User: The target is a bacterial type II toxin-antitoxin system RelE/ParE family toxin.

Target sequence: MVFIETSVFTRQIIELLDDDEYQALQTELMINPAKGDLIKEGGGIRKVRCAAKGKGKSGGIRVIYYWLCEDGQILMLLAYPKSAQDNLTDQQTAVLRNLVKDLSHHGSHLVR

Starting nanobody, numbered sequentially along the chain: EVQLVESGGGLVQAGGSLRLSCVASGIDISNATIAWYRQPPGNERDWVATINPEKIKYADSVKGRFTVSRDNAKNTLYLQMNSLEPEDTATYYCWDILLSIWGQGTLVTVSS

Predicted structure:
Amino acid sequence: MVFIETSVFTRQIIELLDDDEYQALQTELMINPAKGDLIKEGGGIRKVRCAAKGKGKSGGIRVIYYWLCEDGQILMLLAYPKSAQDNLTDQQTAVLRNLVKDLSHHGSHLVR
Amino acid sequence: EVQLVESGGGLVQAGGSLRLSCVASGIDISNATIAWYRQPPGNERDWVATINPEKIKYADSVKGRFTVSRDNAKNTLYLQMNSLEPEDTATYYCWDILLSIWGQGTLVTVSS
């Protein structure tokens, strides 16, 4: 399983989860890449909920990702705290849908 | 080149009011999701409020005292802070979820 992170995701996840929490999320997605809910009109992007112990009552986060194919690529697109926003807006969904569409056209460069 | 620039901070007595501005460039705030955060001296950033095209959400600690609004013609968000308390002393930031970029912040000091 190869995890490919956007630069935005990398900046966000460092602030939101410690290393053990992020490793646990990656393990869950390796076991079940379809765990996250499909986002309506998202072109295949998914939202998964993840707990972050360091934030107490507002410690939940949302991770947006795309399961590129069953042979083991996951694009980690966006992460944000639940307190700031639960669901993507239609505009945010459209931006991420287009990003995934562009990356999928270049799928061979995503293999590590 | 997206920028968020906060202004309007200053020194105010407890019970007073202050209005902060967040001027955006490079994005259209009418469609953006922007959050207000604050960082008290020596502490981590705390979520204050989020505005997107659909709704506005507030942290429990500021509900009824703080109001977020926007002026689409000026591409500017406002944070109206009323009934200020010493615990509201912090550097206030606006933050865009998709870009994960912070402004420079504006300092608010509430004296007793």

Model: All structures and binding outcomes here are predictions, with no measurements behind them.

User: What does changing the nanobody's Leu99 to Thr in CDR3 do?

Model: The variant far outperforms the start in silico and becomes the parent sequence. The start has no reliable placement on the toxin, whereas Thr99 makes a backbone hydrogen bond to the target's helical Arg11. A backbone bond does not require threonine, so the smaller, more polar side chain may help indirectly, by letting the loop settle.

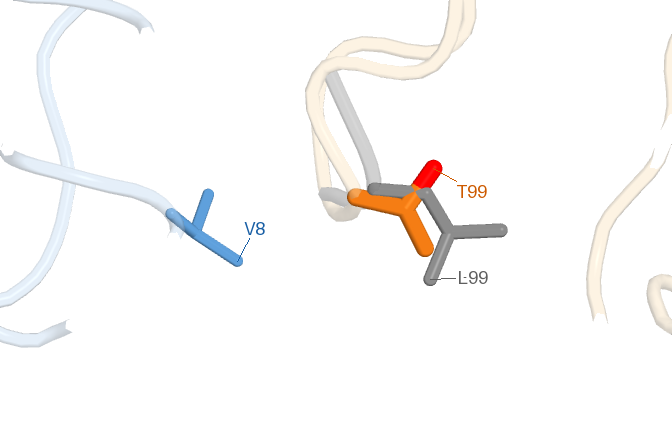
Leu99 to Thr near target Val8, with the old side chain gray, the new one orange and target residues blue. Only one of the repeated predictions is pictured each time, with dashes for its possible hydrogen bonds; the text follows the consensus of the predictions, so the two can differ.

User: What about its neighbor, Ser100 to Pro?

Model: This is a far poorer predicted binder. Ser100 rests against the target's Gln12, and with proline the model cannot place the nanobody reliably. A small, flexible residue may fit best here.

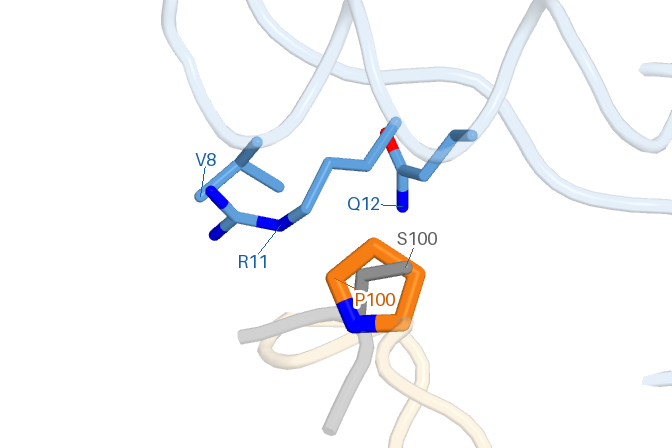
Ser100 to Pro, with target Val8, Arg11 and Gln12.

User: And Lys55 to Glu in CDR2?

Model: By the model, binding is more likely, so Glu55 joins the parent sequence. Neither side chain touches the target consistently, but the nanobody's Glu54 now lies against target Thr89. The charge reversal may act indirectly on the loop's position.

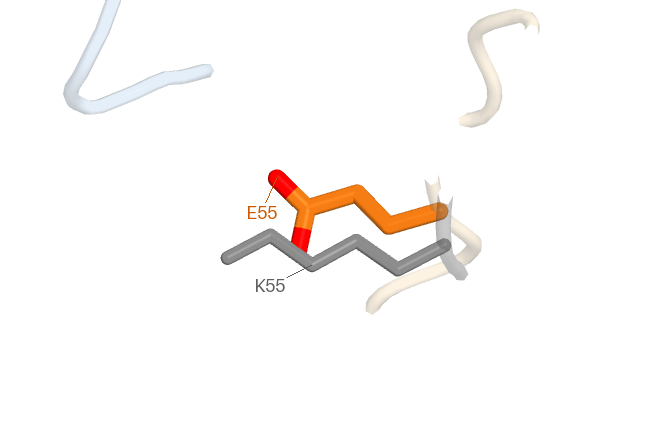
Lys55 to Glu, with no target residue close enough to draw.

User: How do Glu54 to Trp and Thr99 to Ala fare together?

Model: They underperform badly in silico. In the parent sequence, Glu54 touches target Thr89, near the like-charged Asp90, and Thr99 bonds to Arg11. The variant has no dependable binding pose, and either the added bulk or the trimmed threonine could be responsible.

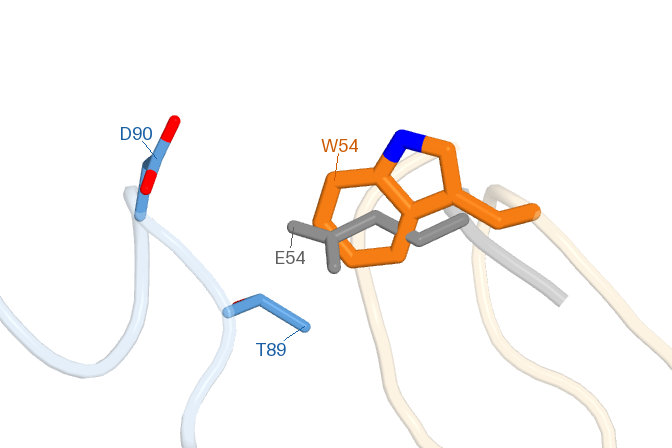
Glu54 to Trp, with target Thr89 and Asp90.

User: What happens with Leu98 to Val in CDR3?

Model: Predicted binding is much poorer. Leu98 spans the target's Leu78, on a strand, and Gln92 and Val95, on a helix. Valine keeps only Gln92, apparently too short to reach the hydrophobic partners. A new hydrogen bond from the nanobody's Glu54 to the target's Asp90 backbone does not compensate.

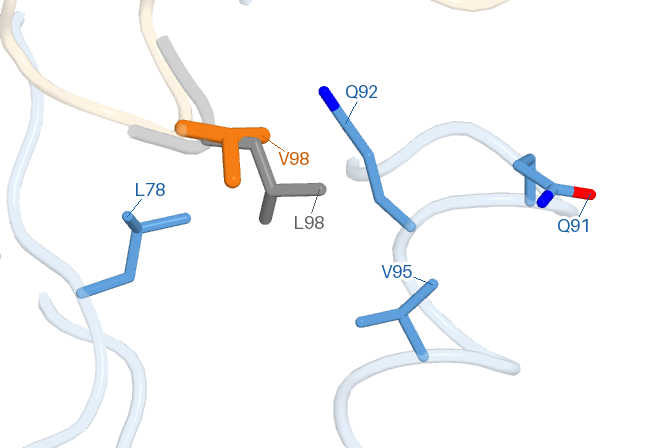
Leu98 to Val, with target Leu78, Gln91, Gln92 and Val95.

User: And Leu98 to Ile?

Model: This variant is also far less likely to bind, by the model. Isoleucine matches leucine in size, yet it too loses target Leu78 and Val95 and keeps Gln92. That suggests shape matters: like valine, it branches right beside the backbone, while leucine carries its bulk farther out.

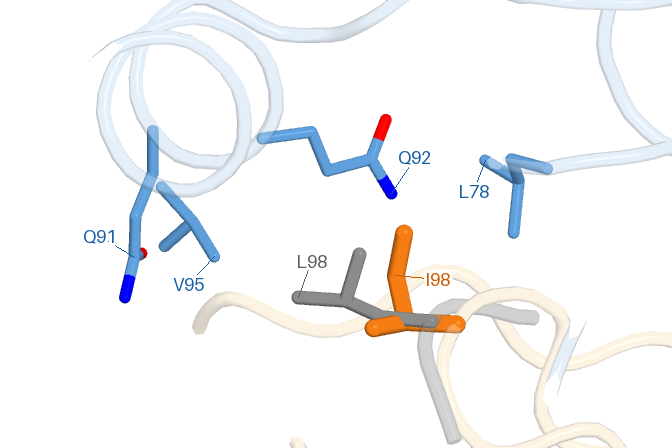
Leu98 to Ile, with target Leu78, Gln91, Gln92 and Val95.

User: What about Glu54 to Pro with Ser100 to Asn?

Model: The pair falls far below the parent sequence in silico. No trustworthy pose remains to preserve the contacts with target Thr89 and Gln12. Proline could distort CDR2, or asparagine could crowd the helix, but this variant cannot separate the two.

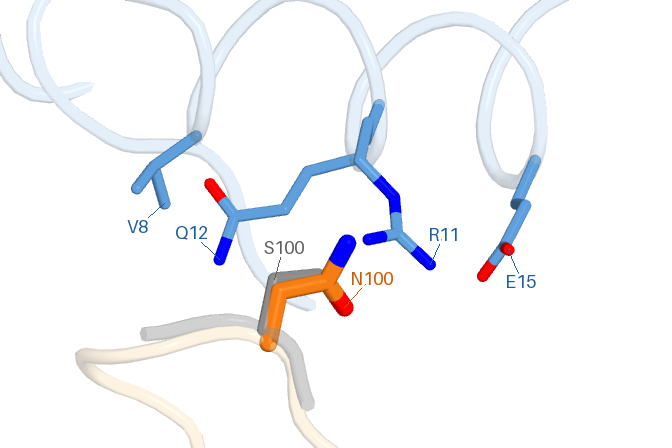
Ser100 to Asn, with target Val8, Arg11, Gln12 and Glu15.

User: How does Trp95 to Met in CDR3 do?

Model: It gives a much poorer predicted binder. Trp95 only grazes the target's Gln12, Tyr80, Pro81 and Ala84, but methionine holds no consistent contact, and the nanobody's Ile97 loses target Gln85 as well. The broad ring probably braces the loop, which would make it more important than its light contacts imply.

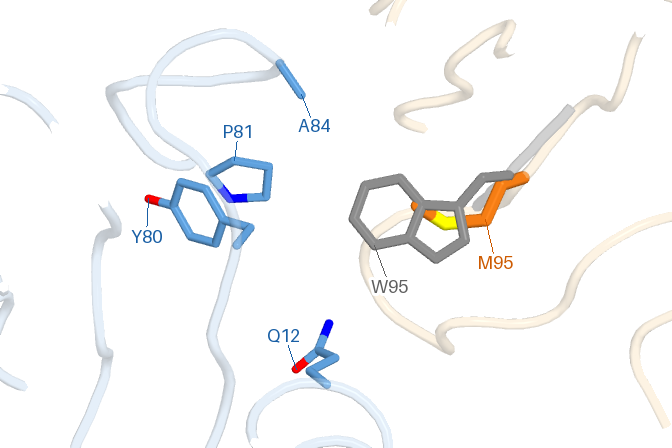
Trp95 to Met, with target Gln12, Tyr80, Pro81 and Ala84.

User: And Ile97 to Phe, in the same loop?

Model: It underperforms in silico. Phenylalanine keeps the backbone hydrogen bond to target Gln12 and the packing against Tyr80 and Gln85, and adds Leu78, Leu88 and Gln92. However, the nanobody's Leu98 loses target Val95, so the ring may gain its contacts by displacing its neighbor.

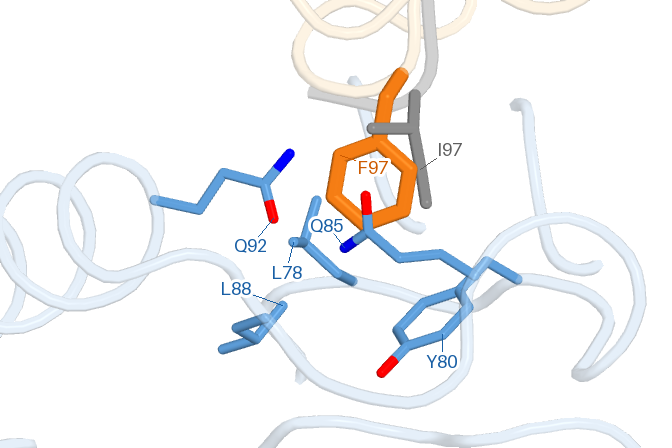
Ile97 to Phe, with target Leu78, Tyr80, Gln85, Leu88 and Gln92.

User: What does Ser100 to Tyr do?

Model: The model makes binding far less likely. Serine's contact with target Gln12 gives way to an uncertain placement of the whole nanobody. Together with the proline and asparagine variants, this suggests little tolerance for anything larger or stiffer beside this helix.

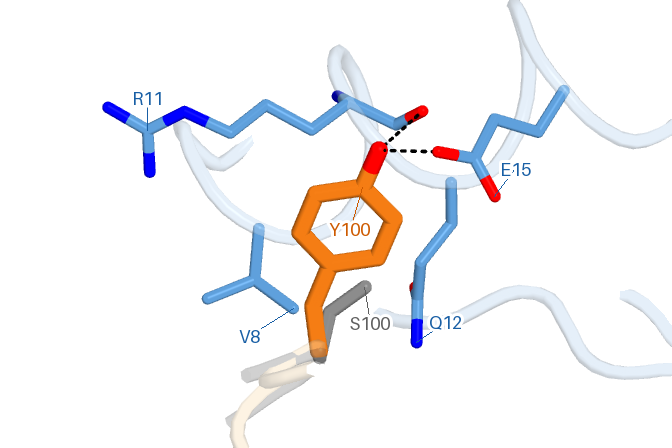
Ser100 to Tyr, with target Val8, Arg11, Gln12 and Glu15.

User: What about Lys57 to Arg in CDR2 with Thr99 to Leu?

Model: The result is a far poorer predicted binder. Arg57 keeps lysine's hydrogen bonds to the backbone of target Lys82 and Ser83, and Leu99 keeps the backbone bond to Arg11, so the contacts do not explain the drop. Undoing the earlier Thr99 gain is a plausible cause, though arginine may contribute.

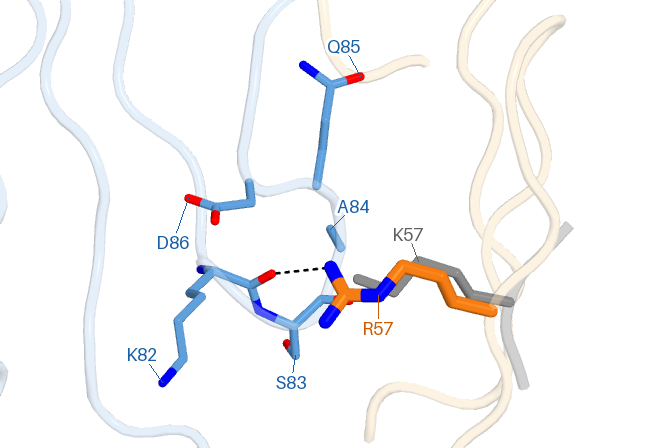
Lys57 to Arg, with target Lys82, Ser83, Ala84, Gln85 and Asp86.

User: And Asn52 to Thr in CDR2 with Leu98 to Phe?

Model: In silico, this variant underperforms by a wide margin. Phe98 keeps leucine's partners and adds target Leu96, while the nanobody's Trp95 settles against target Pro81. But CDR2 loosens: positions 52 and 54 both lose target Thr89, and Lys57 loses its bonds to Lys82 and Ser83. Those losses probably outweigh the gains, and either substitution could cause them.

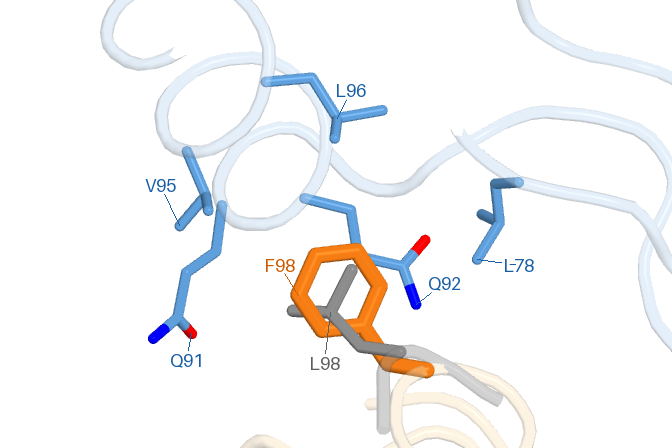
Leu98 to Phe, with target Leu78, Gln91, Gln92, Val95 and Leu96.

User: How do Asn31 to Ile in CDR1 and Ile97 to Leu fare?

Model: They make a better predicted binder, and both enter the parent sequence. Ile31 lies against target Gln91, as asparagine did. Leu97 retains the contacts with target Gln12, Tyr80 and Gln85 and also reaches Leu78, although the nanobody's Glu54 slips off target Thr89. Leucine may fill the hydrophobic patch without crowding it, but the credit belongs to the pair.

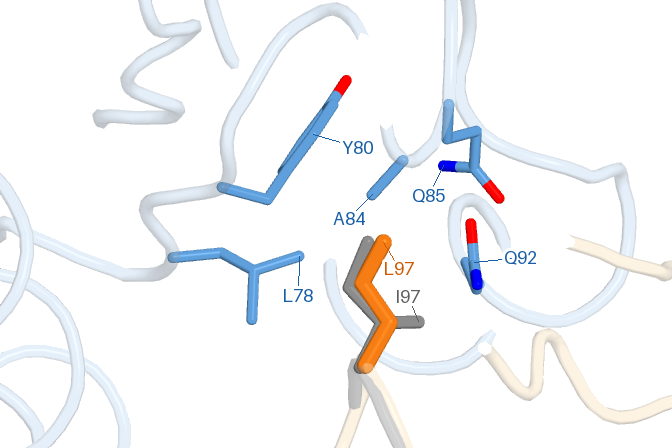
Ile97 to Leu, with target Leu78, Tyr80, Ala84, Gln85 and Gln92.

User: What about Ile31 to Asp with Leu97 to Ile?

Model: Binding becomes less likely, by the model. Asp31 still touches target Gln91, while Ile97 gives up Leu78. This fits a preference for leucine at 97, though putting a charge at 31 could also carry a cost.

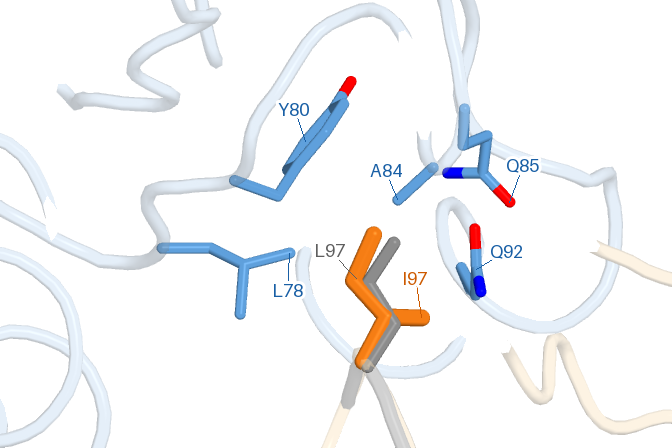
Leu97 to Ile, with target Leu78, Tyr80, Ala84, Gln85 and Gln92.

User: And Glu54 to Ser with Leu98 to Met?

Model: This variant outperforms the parent sequence in silico and replaces it. Ser54 makes no lasting contact, but it removes a negative charge near the target's Asp90. Met98, long and unbranched, still reaches target Leu78, Gln92 and Val95. Relief of repulsion, a more adaptable fit, or both could explain the gain.

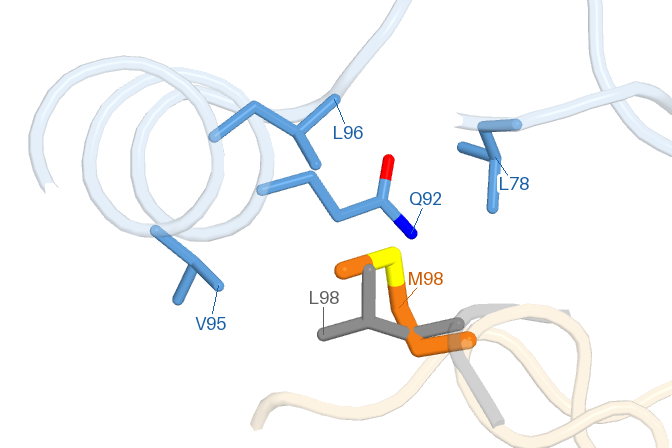
Leu98 to Met, with target Leu78, Gln92, Val95 and Leu96.

User: What do Ile31 to Thr and Asn52 to Arg do?

Model: Predicted binding is poorer, so the parent sequence stays. Arg52 keeps asparagine's hydrogen bond to target Gln85 and its contact with Thr89, adding packing against Gln85 and a bond to the Asn87 backbone. Meanwhile Thr31 only brushes target Gln91, and Lys57 loses its bond to the target's Lys82 backbone. The new contacts apparently fail to offset these losses.

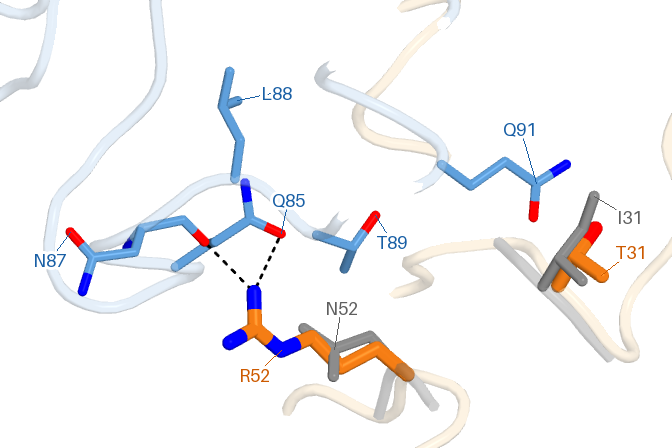
Asn52 to Arg and Ile31 to Thr, with target Gln85, Asn87, Leu88, Thr89 and Gln91.

User: Which design is best overall, and what does this target want from a binder?

Model: The best carries Ile31, Ser54, Glu55, Leu97, Met98 and Thr99. It is a far better predicted binder than the start, with a confidently modelled interface.

Its sequence is: EVQLVESGGGLVQAGGSLRLSCVASGIDISIATIAWYRQPPGNERDWVATINPSEIKYADSVKGRFTVSRDNAKNTLYLQMNSLEPEDTATYYCWDLMTSIWGQGTLVTVSS

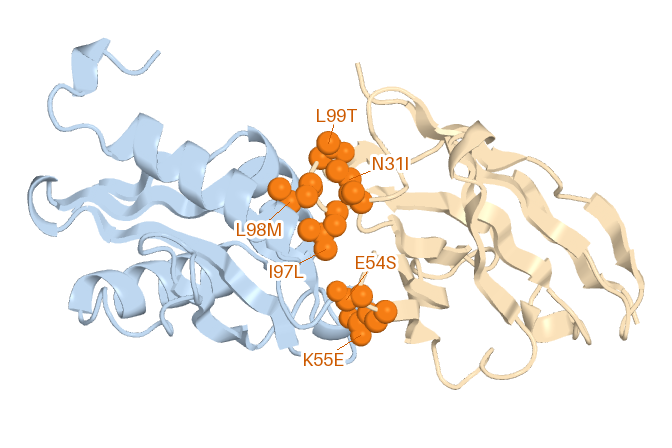
The final complex, with the target pale blue, the nanobody pale orange and side chains that differ from the start as orange spheres.

The predictions favor a CDR3 that covers the hydrophobic patch around target Leu78, Tyr80 and Val95, with leucine at 97 and methionine or leucine at 98. Backbone hydrogen bonds from 97 and 99 hold the target's Gln12 and Arg11. Around them, the model prefers tryptophan at 95, threonine at 99 and a small serine at 100.

Elsewhere the favored interface is more polar. The nanobody's Thr33 bonds to target Gln85 and Gln92, Asn52 to Gln85, Thr50 to the Ala84 backbone, and Lys57 to the backbone of Lys82 and Ser83. Framework Trp47 rests against target Ser83, and Ile31 against Gln91. Trp47, Thr33 and Thr50 are never varied, so their preferences are unknown. Glutamate is favored over lysine at 55, while Ile31, Ser54, Leu97 and Met98 have support only from paired substitutions.

The predictions argue against valine or isoleucine at 98, phenylalanine at 97, methionine at 95, bulk or rigidity at 100, and possibly a negative charge facing target Asp90. They also argue against adding contacts at one position when that loosens the hold of Lys57 or of residue 98.